Researcher: A site made of strands and loops, where aromatic and aliphatic side chains lie among polar backbone groups, asks a binder to cover greasy surface without stranding hydrogen-bond partners. Here that site belongs to a DCL family protein from Actinomycetes, and the binder is a nanobody.

The target sequence is: MKYTVGGMRFETAKAVSDYARIVLHRSVPGFALEGEDAAFVADLFSHHPEARRKAGIGIAFFYVGVMPSWGTRNFLVCRTDGTYDNFSIKKCIASMATDPEA

The starting nanobody is: QVQLQESGGGLVQAGGSLRLSCAASGSLGGMGLMGWYRQAPGKQRELLASISSGGTTYYADSVKDRFTISRDNAKNTVYLQINSLKPEDTAVYYCNSMVLGRGPGPYKYWGQGTQVTVSS

Backbone model:
């Protein structure tokens, strides 16, 4: 099955996951994603089962944060009111596999 | 650390306009979102408008046809043009900045506020 995310094509869900990990690790923590990386992450986010709840009042931008407890990088969404939430790219990709029309 | 300095408030007659400014200084790293809030006596502070570093804007329904937010990244300044002012717009207007850091969430900074008073 082929995947289109942010205007990019991928042959497998693993290829999407591998690229997301590259974006995650090349992003500077504390800066909003821009350009193609922003488009890729935004499209991934739109497939999340809880995307509507996590978008809240509206999406301002996506970014990467470092969790102090574990030192791990996560994608986060900042809403237009300055609140934020994290989200799982694994859930986004899993949702794409069951509903390819998105 | 970020300092925010608001200006442009004052007394204006109904139907008038003001342009509020908020200049940011200090450690301005990843300033992802800037916004304007207001608080009238006895009411909760409400979000009026916000603008991201990439230019994405939000407006509250109560003001979306009268207020315009804009941003000058070279000057690290955000503006709020407030038109067709009504007495119910009387409030202290606050600038807010969300600065991204190394942690999971943004750091919030507030200005001191600028009074807008609209006479009938």
């Amino acid at each position: 099955m082929k995947y289109t995310v942010g205007g990019m094509r991928f042959e497998t869900a693993k290829a999407v996951s591998d690229y997301a990990r590259i974006v995650l690790h090349r992003s500077v923590p504390g800066f909003a994603l821009e350009g193609e990386d922003a488009a890729f992450v935004a499209d991934l986010f739109s497939h999340h089962p809880e995307a509507r709840r996590k978008a809240g009042i509206g999406i301002a931008f996506f970014y990467v944060g470092v969790m102090p407890s574990w030192g791990t990088r996560n994608f986060l969404v900042c809403r237009t009111d300055g609140t934020y939430d994290n989200f799982s790219i694994k859930k986004c990709i899993a949702s794409m596999a069951t509903d390819p029309e998105a | 650390q970020v300092q925010l300095q608001e200006s442009g408030g004052g007394l204006v007659q109904a139907g008038g306009s003001l342009r509020l400014s908020c200049a940011a200084s200090g450690s301005l790293g990843g300033m992802g979102l800037m916004g304007w809030y207001r608080q009238a006596p006895g009411k909760q502070r409400e979000l009026l408008a916000s603008i991201s570093s990439g230019g994405t804007t939000y407006y509250a329904d109560s003001v979306k046809d009268r207020f315009t937010i804009s941003r000058d990244n070279a000057k690290n300044t955000v503006y709020l043009q407030i038109n067709s002012l009504k007495p119910e717009d009387t409030a202290v207007y606050y600038c807010n900045s969300m600065v991204l850091g190394r942690g999971p969430g943004p750091y919030k900074y507030w200005g001191q506020g600028t009074q807008v008073t609209v006479s009938s």

Modeller: Every effect on binding described here, like every structure, is computed rather than measured. Numbering runs sequentially along each chain, without an antibody scheme. At the start, the nanobody's CDR1, CDR2 and nearby framework gather around target T80, while CDR3 reaches across target F61, Y63 and Y84. Each variant is compared with the parent, meaning the best design so far.

Researcher: What does S50G do in CDR2?

Modeller: It is expected to hurt badly. Binder S50 hydrogen-bonds to the backbone of target T80, and with glycine the nanobody cannot be placed reliably. Glycine has no hydroxyl, so the replacement probably removes an anchor.

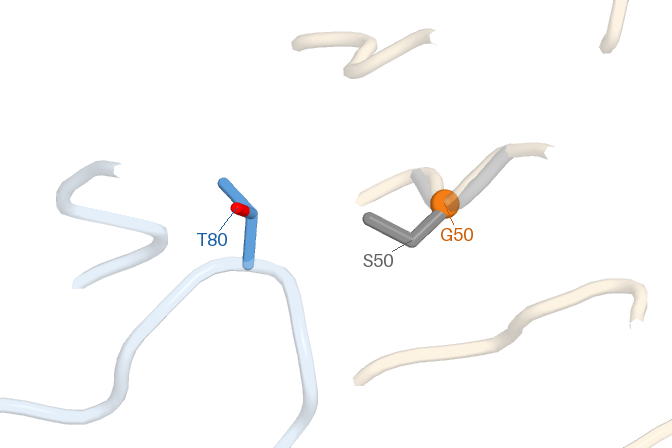
S50G near target T80, with the variant laid onto the parent's pose, the old side chain in gray, the new in orange and target residues in blue. Each close-up shows one of several predicted models, with close polar atoms joined by dashes; the text counts only contacts that most of the models share.

Researcher: And G101L, in CDR3?

Modeller: That comes out behind in the prediction. Binder G101 shares a backbone hydrogen bond with target G30, whereas the variant's position on the target is uncertain. Leucine may crowd this close approach or disfavor a bend that glycine allows.

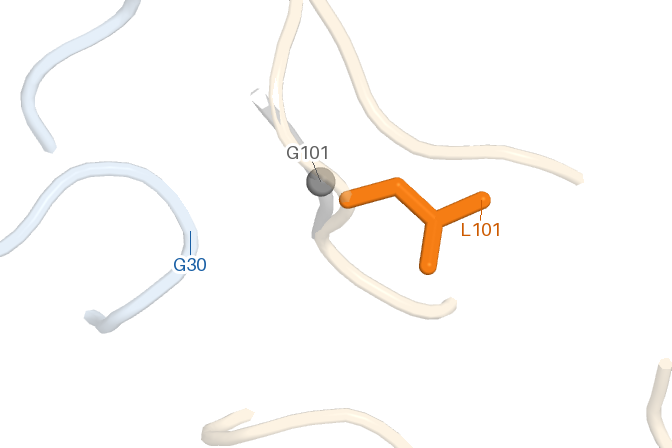
G101L beside target G30.

Researcher: How does T56V fare in CDR2?

Modeller: The modelled interface improves, and this variant becomes the parent. Threonine only grazes target I59 and A60, and valine grazes those along with T80. Trading a hydroxyl for a methyl may suit this nonpolar edge, though such light contacts explain little.

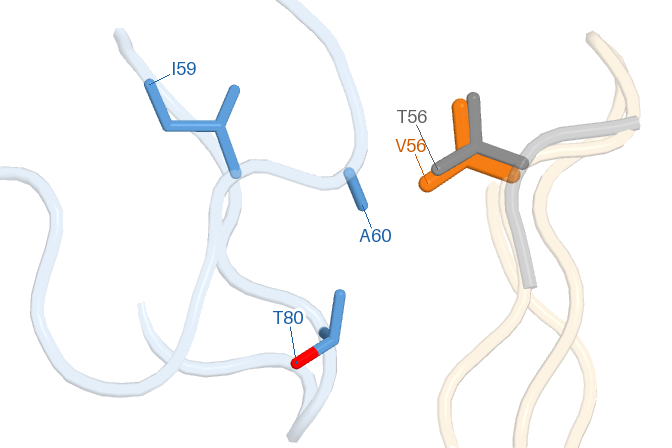
T56V with target I59, A60 and T80.

Researcher: What about G105E in CDR3?

Modeller: It comes out far ahead in the prediction and is carried forward with T56V. Glycine hardly reaches target Y63 and Y84, but glutamate lies against Y84. Binder R102 also gains packing against target V66, and binder P104 against target L76. A side chain resting on the tyrosine seems to settle the surrounding loop.

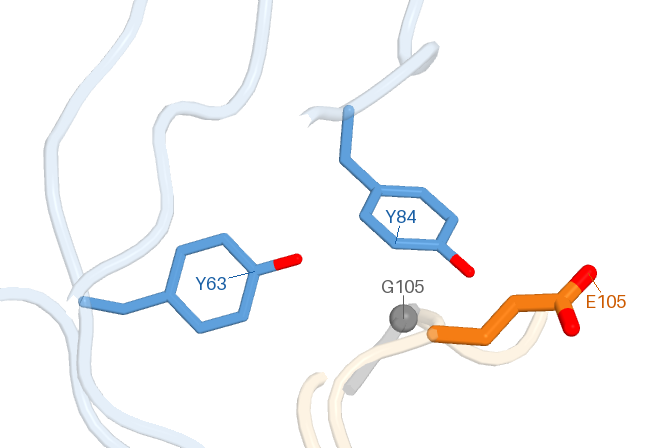
G105E with target Y63 and Y84.

Researcher: Suppose the charge there is reversed, with E105R.

Modeller: The prediction is essentially unchanged, so glutamate stays. Arginine leans on target Y84 too. Both residues have a stretch of methylene groups, which suggests that covering the ring matters more than the sign of the charge.

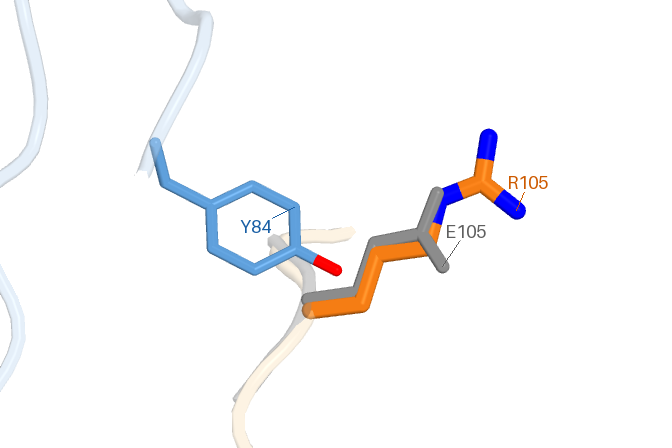
E105R beside target Y84.

Researcher: What happens with arginine in CDR2, as Y58R?

Modeller: The modelled interface deteriorates sharply. Tyrosine rests against target I57 and T80, while arginine merely brushes target A60 and T80. A flexible, charged chain is apparently a poor substitute for a broad ring on this patch.

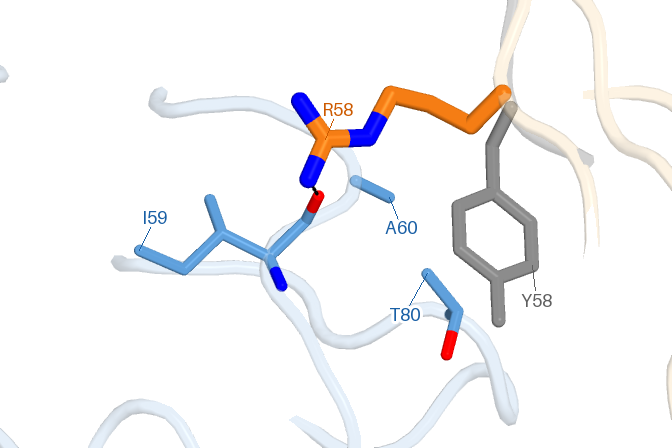
Y58R with target I59, A60 and T80, the parent laid onto the variant's pose.

Researcher: And R102F in CDR3?

Modeller: It comes out about level in the prediction and is not adopted. Phenylalanine keeps both the backbone hydrogen bond and the packing that arginine has with target V66. It also reaches target P29, but that extra contact brings no evident benefit.

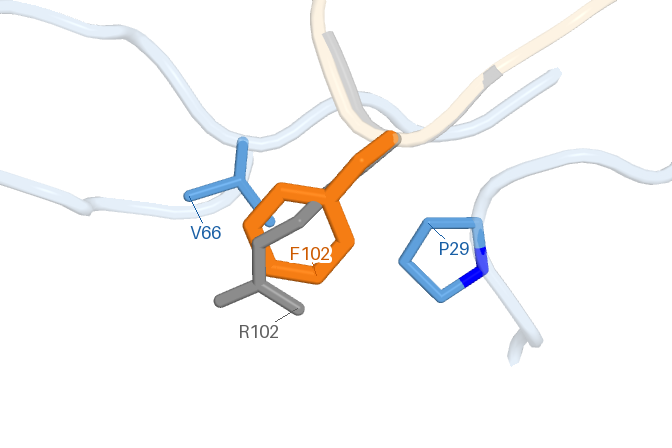
R102F with target P29 and V66.

Researcher: Back at binder position 105, what does E105P do?

Modeller: Proline is expected to hurt a great deal. Packing against target Y84 dwindles to a graze, and binder G101 loses its hydrogen bond to target G30, although binder M98 gains contact with target C78. Like glycine, proline probably lacks the reach to cover the tyrosine, and its ring may also distort the loop.

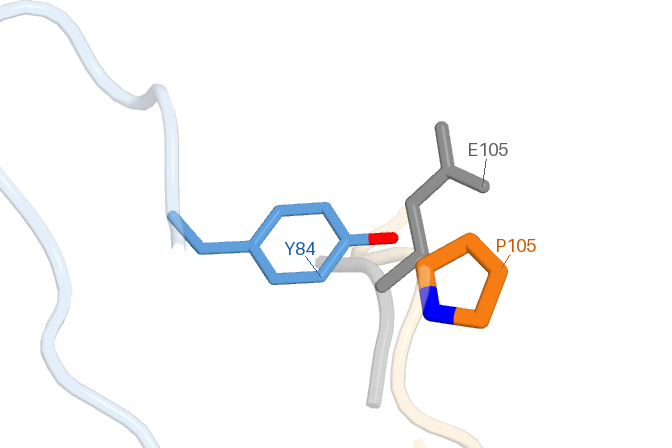
E105P beside target Y84.

Researcher: How about G103V, in the same loop?

Modeller: This variant falls far behind in the prediction. The glycine only skims target G65 and V66, yet with valine no dependable arrangement of the complex emerges. Glycine may be needed for the loop's shape, since it adopts backbone angles that are difficult for a branched residue.

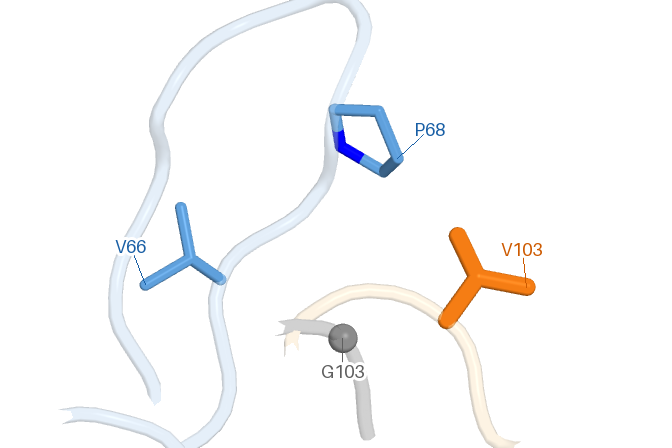
G103V with target V66 and P68.

Researcher: What does L33Q do in CDR1?

Modeller: The modelled interface deteriorates severely. Leucine sits against target T80, whereas glutamine lies against target A60 and F61. Binder S50 loses its bond to target T80, binder S52 leaves target A60, and binder L47 slides from target D81 to T80. A new hydrogen bond from binder S53 to target E34 and contact between binder P104 and target Y84 do not compensate. The polar amide appears to shift how the nanobody sits.

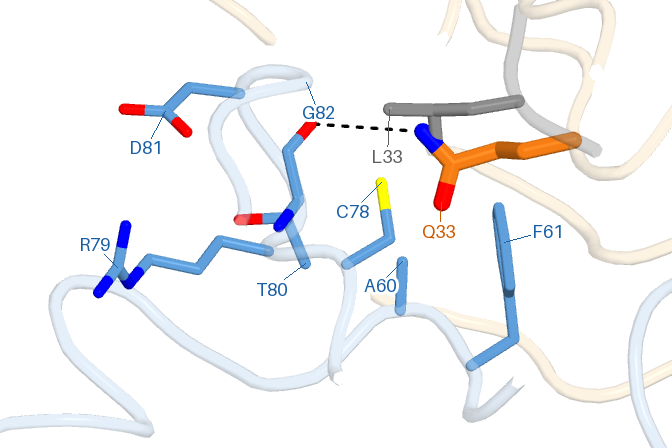
L33Q amid target A60, F61, T80 and neighboring residues.

Researcher: And S52L in CDR2?

Modeller: It is expected to hurt substantially. Serine fits against target A60, but leucine meets target F61 instead. Binder L33 moves from target T80 to F61, binder L47 from target D81 to T80, and binder S50 again loses its hydrogen bond, while binder P104 gains target Y84. The resemblance to L33Q suggests that extra bulk here disturbs the same cluster.

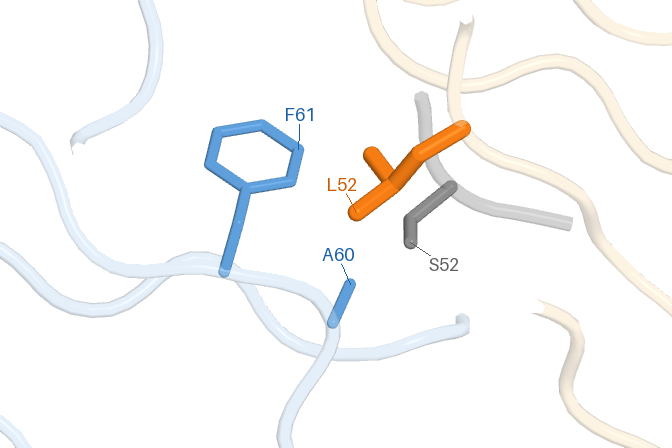
S52L with target A60 and F61.

Researcher: What is the effect of M98V, at the base of CDR3?

Modeller: It is expected to help, and it joins T56V+G105E in the parent. Methionine presses against target G82, while valine makes only glancing contact with target C78 and G82. The gains appear elsewhere: binder framework residue Y37 hydrogen-bonds to the backbone of target D81, and binder K108 meets target G82. The shorter side chain plausibly lets its neighbors draw closer.

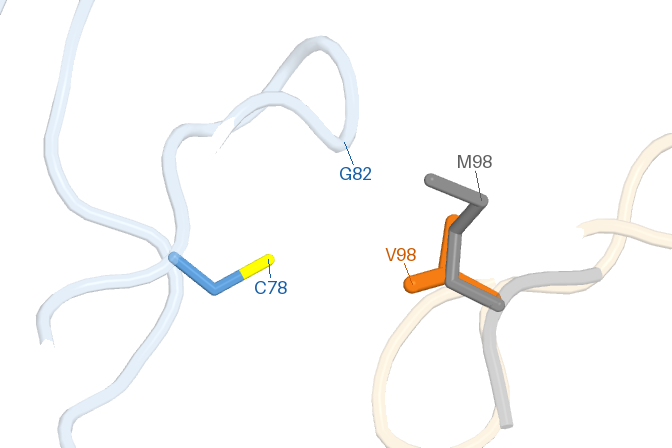
M98V with target C78 and G82.

Researcher: On that parent, what if R102G removes a CDR3 side chain altogether?

Modeller: Predicted binding hardly moves, and arginine is retained. Glycine gives up the packing against target V66 but keeps the backbone hydrogen bond to it. Binder G101 also loses its bond to target G30, so that bond seems dispensable here, and its loss alone is unlikely to explain E105P.

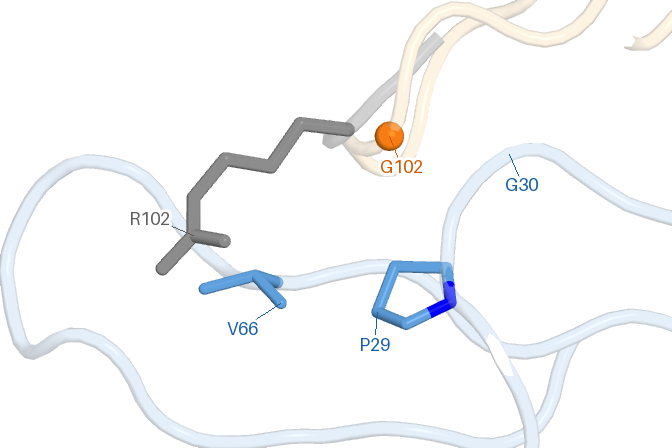
R102G with target P29, G30 and V66.

Researcher: How does L28T fare in CDR1?

Modeller: It is expected neither to help nor to hurt, and the parent stands. Neither leucine nor threonine makes lasting contact with the target, which probably explains the indifference.

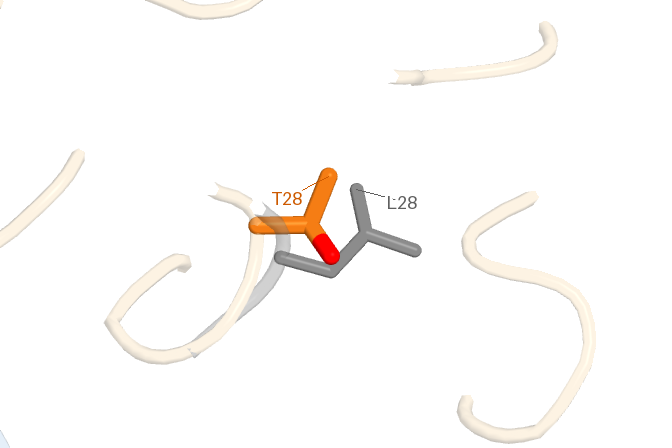
L28T, with no target residue close enough to be drawn.

Researcher: What about R102V?

Modeller: The modelled interface holds steady, so the parent is unchanged. Valine, like arginine, lies against target V66 and bonds to it through the backbone. Branching appears acceptable here, in contrast to neighboring binder position 103.

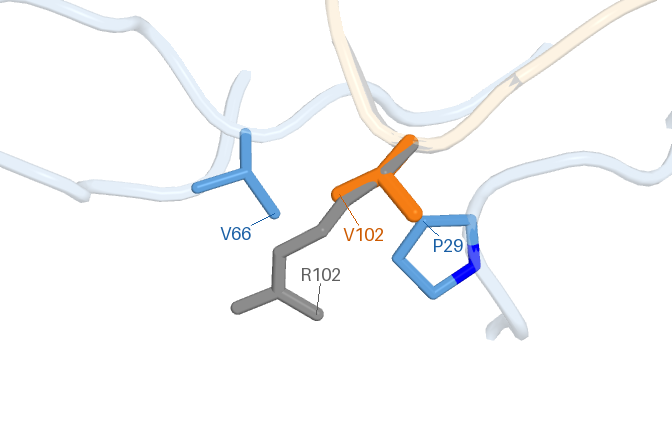
R102V with target P29 and V66.

Researcher: And Y58W in CDR2?

Modeller: It roughly ties with the parent in the prediction, and tyrosine stays. Tryptophan covers target I57 and T80 as tyrosine does. Set beside Y58R, this suggests that an aromatic face is what counts, with no need for the hydroxyl and no reward for a larger ring system.

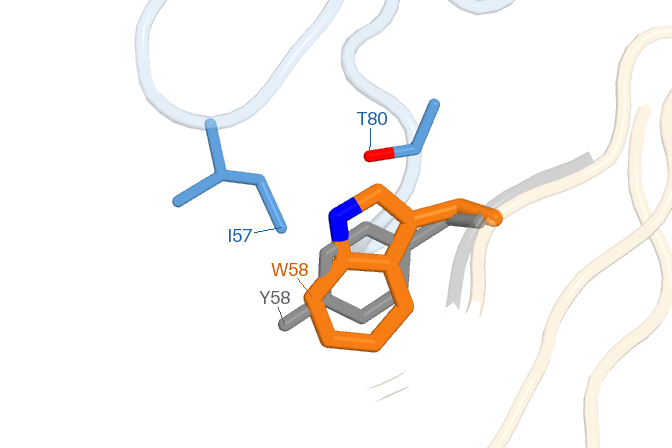
Y58W with target I57 and T80.

Researcher: What does R102Y give?

Modeller: No appreciable change is predicted, and it is not kept. Tyrosine adds contact with target P29 while preserving the packing and backbone bond with target V66. Every residue tried here makes that bond, which may be why the side chain matters so little.

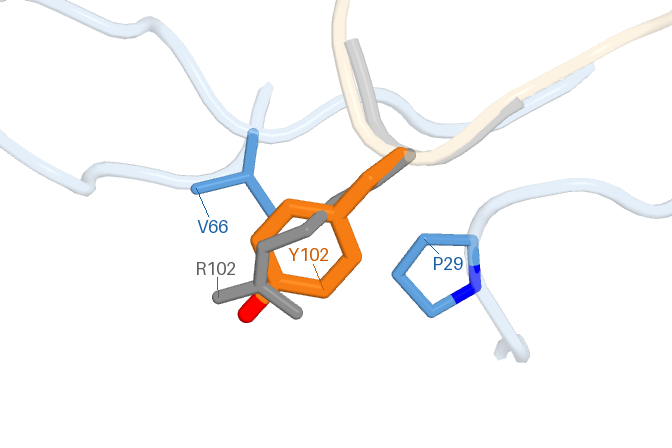
R102Y with target P29 and V66.

Researcher: How about L100Y, also in CDR3?

Modeller: It comes out behind by a wide margin in the prediction. Leucine nestles among target G30, F31, F61 and Y63. Tyrosine keeps most of these but exchanges target F31 for C78. Although the pocket is lined with aromatics, a longer, rigid ring with a polar tip probably fits it less well than leucine does.

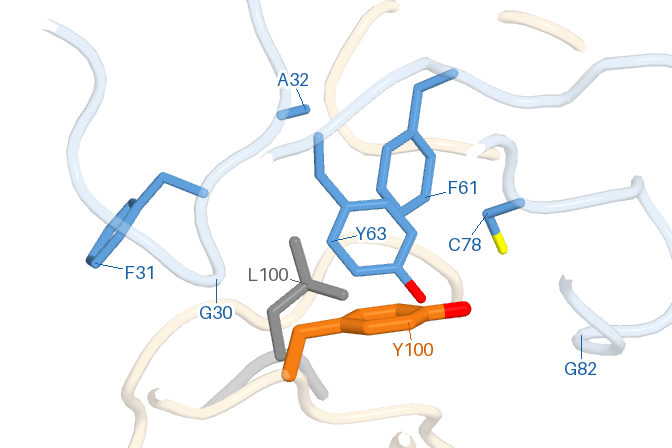
L100Y among target G30, F31, F61, Y63, C78 and nearby residues.

Researcher: Which design is best overall?

Modeller: The nanobody carrying T56V+M98V+G105E comes out far ahead of the starting design in the prediction, and its interface is modelled with confidence.

Its sequence is: QVQLQESGGGLVQAGGSLRLSCAASGSLGGMGLMGWYRQAPGKQRELLASISSGGVTYYADSVKDRFTISRDNAKNTVYLQINSLKPEDTAVYYCNSVVLGRGPEPYKYWGQGTQVTVSS

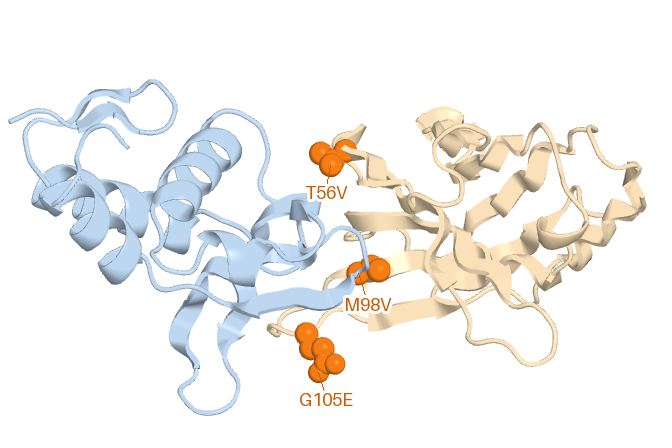
The whole final complex, with the target in pale blue, the binder in pale orange and the side chains of T56V+M98V+G105E as orange spheres.

Researcher: So what does this target want from a binder?

Modeller: The predictions favor a close fit in two regions. Around target T80 and D81, they favor binder S50 and Y37 hydrogen-bonding to the target backbone, with L33 and L47 packed alongside. Nearby, the binder does best with a small residue at 52, valine at 56 and an aromatic ring at 58.

In CDR3, they favor a compact valine at 98, leucine at 100 in the aromatic pocket, and glycines at 101 and 103. Binder position 105 calls for a side chain long enough to lie on target Y84, with either charge. Binder P104 and P106 also supply contacts, though no variant tests them, and position 102 accepts varied side chains, apparently because it works through its backbone.

The predictions argue against removing the hydroxyl at binder position 50, adding bulk at 52, 100, 101 or 103, and placing glutamine at 33, arginine at 58 or proline at 105.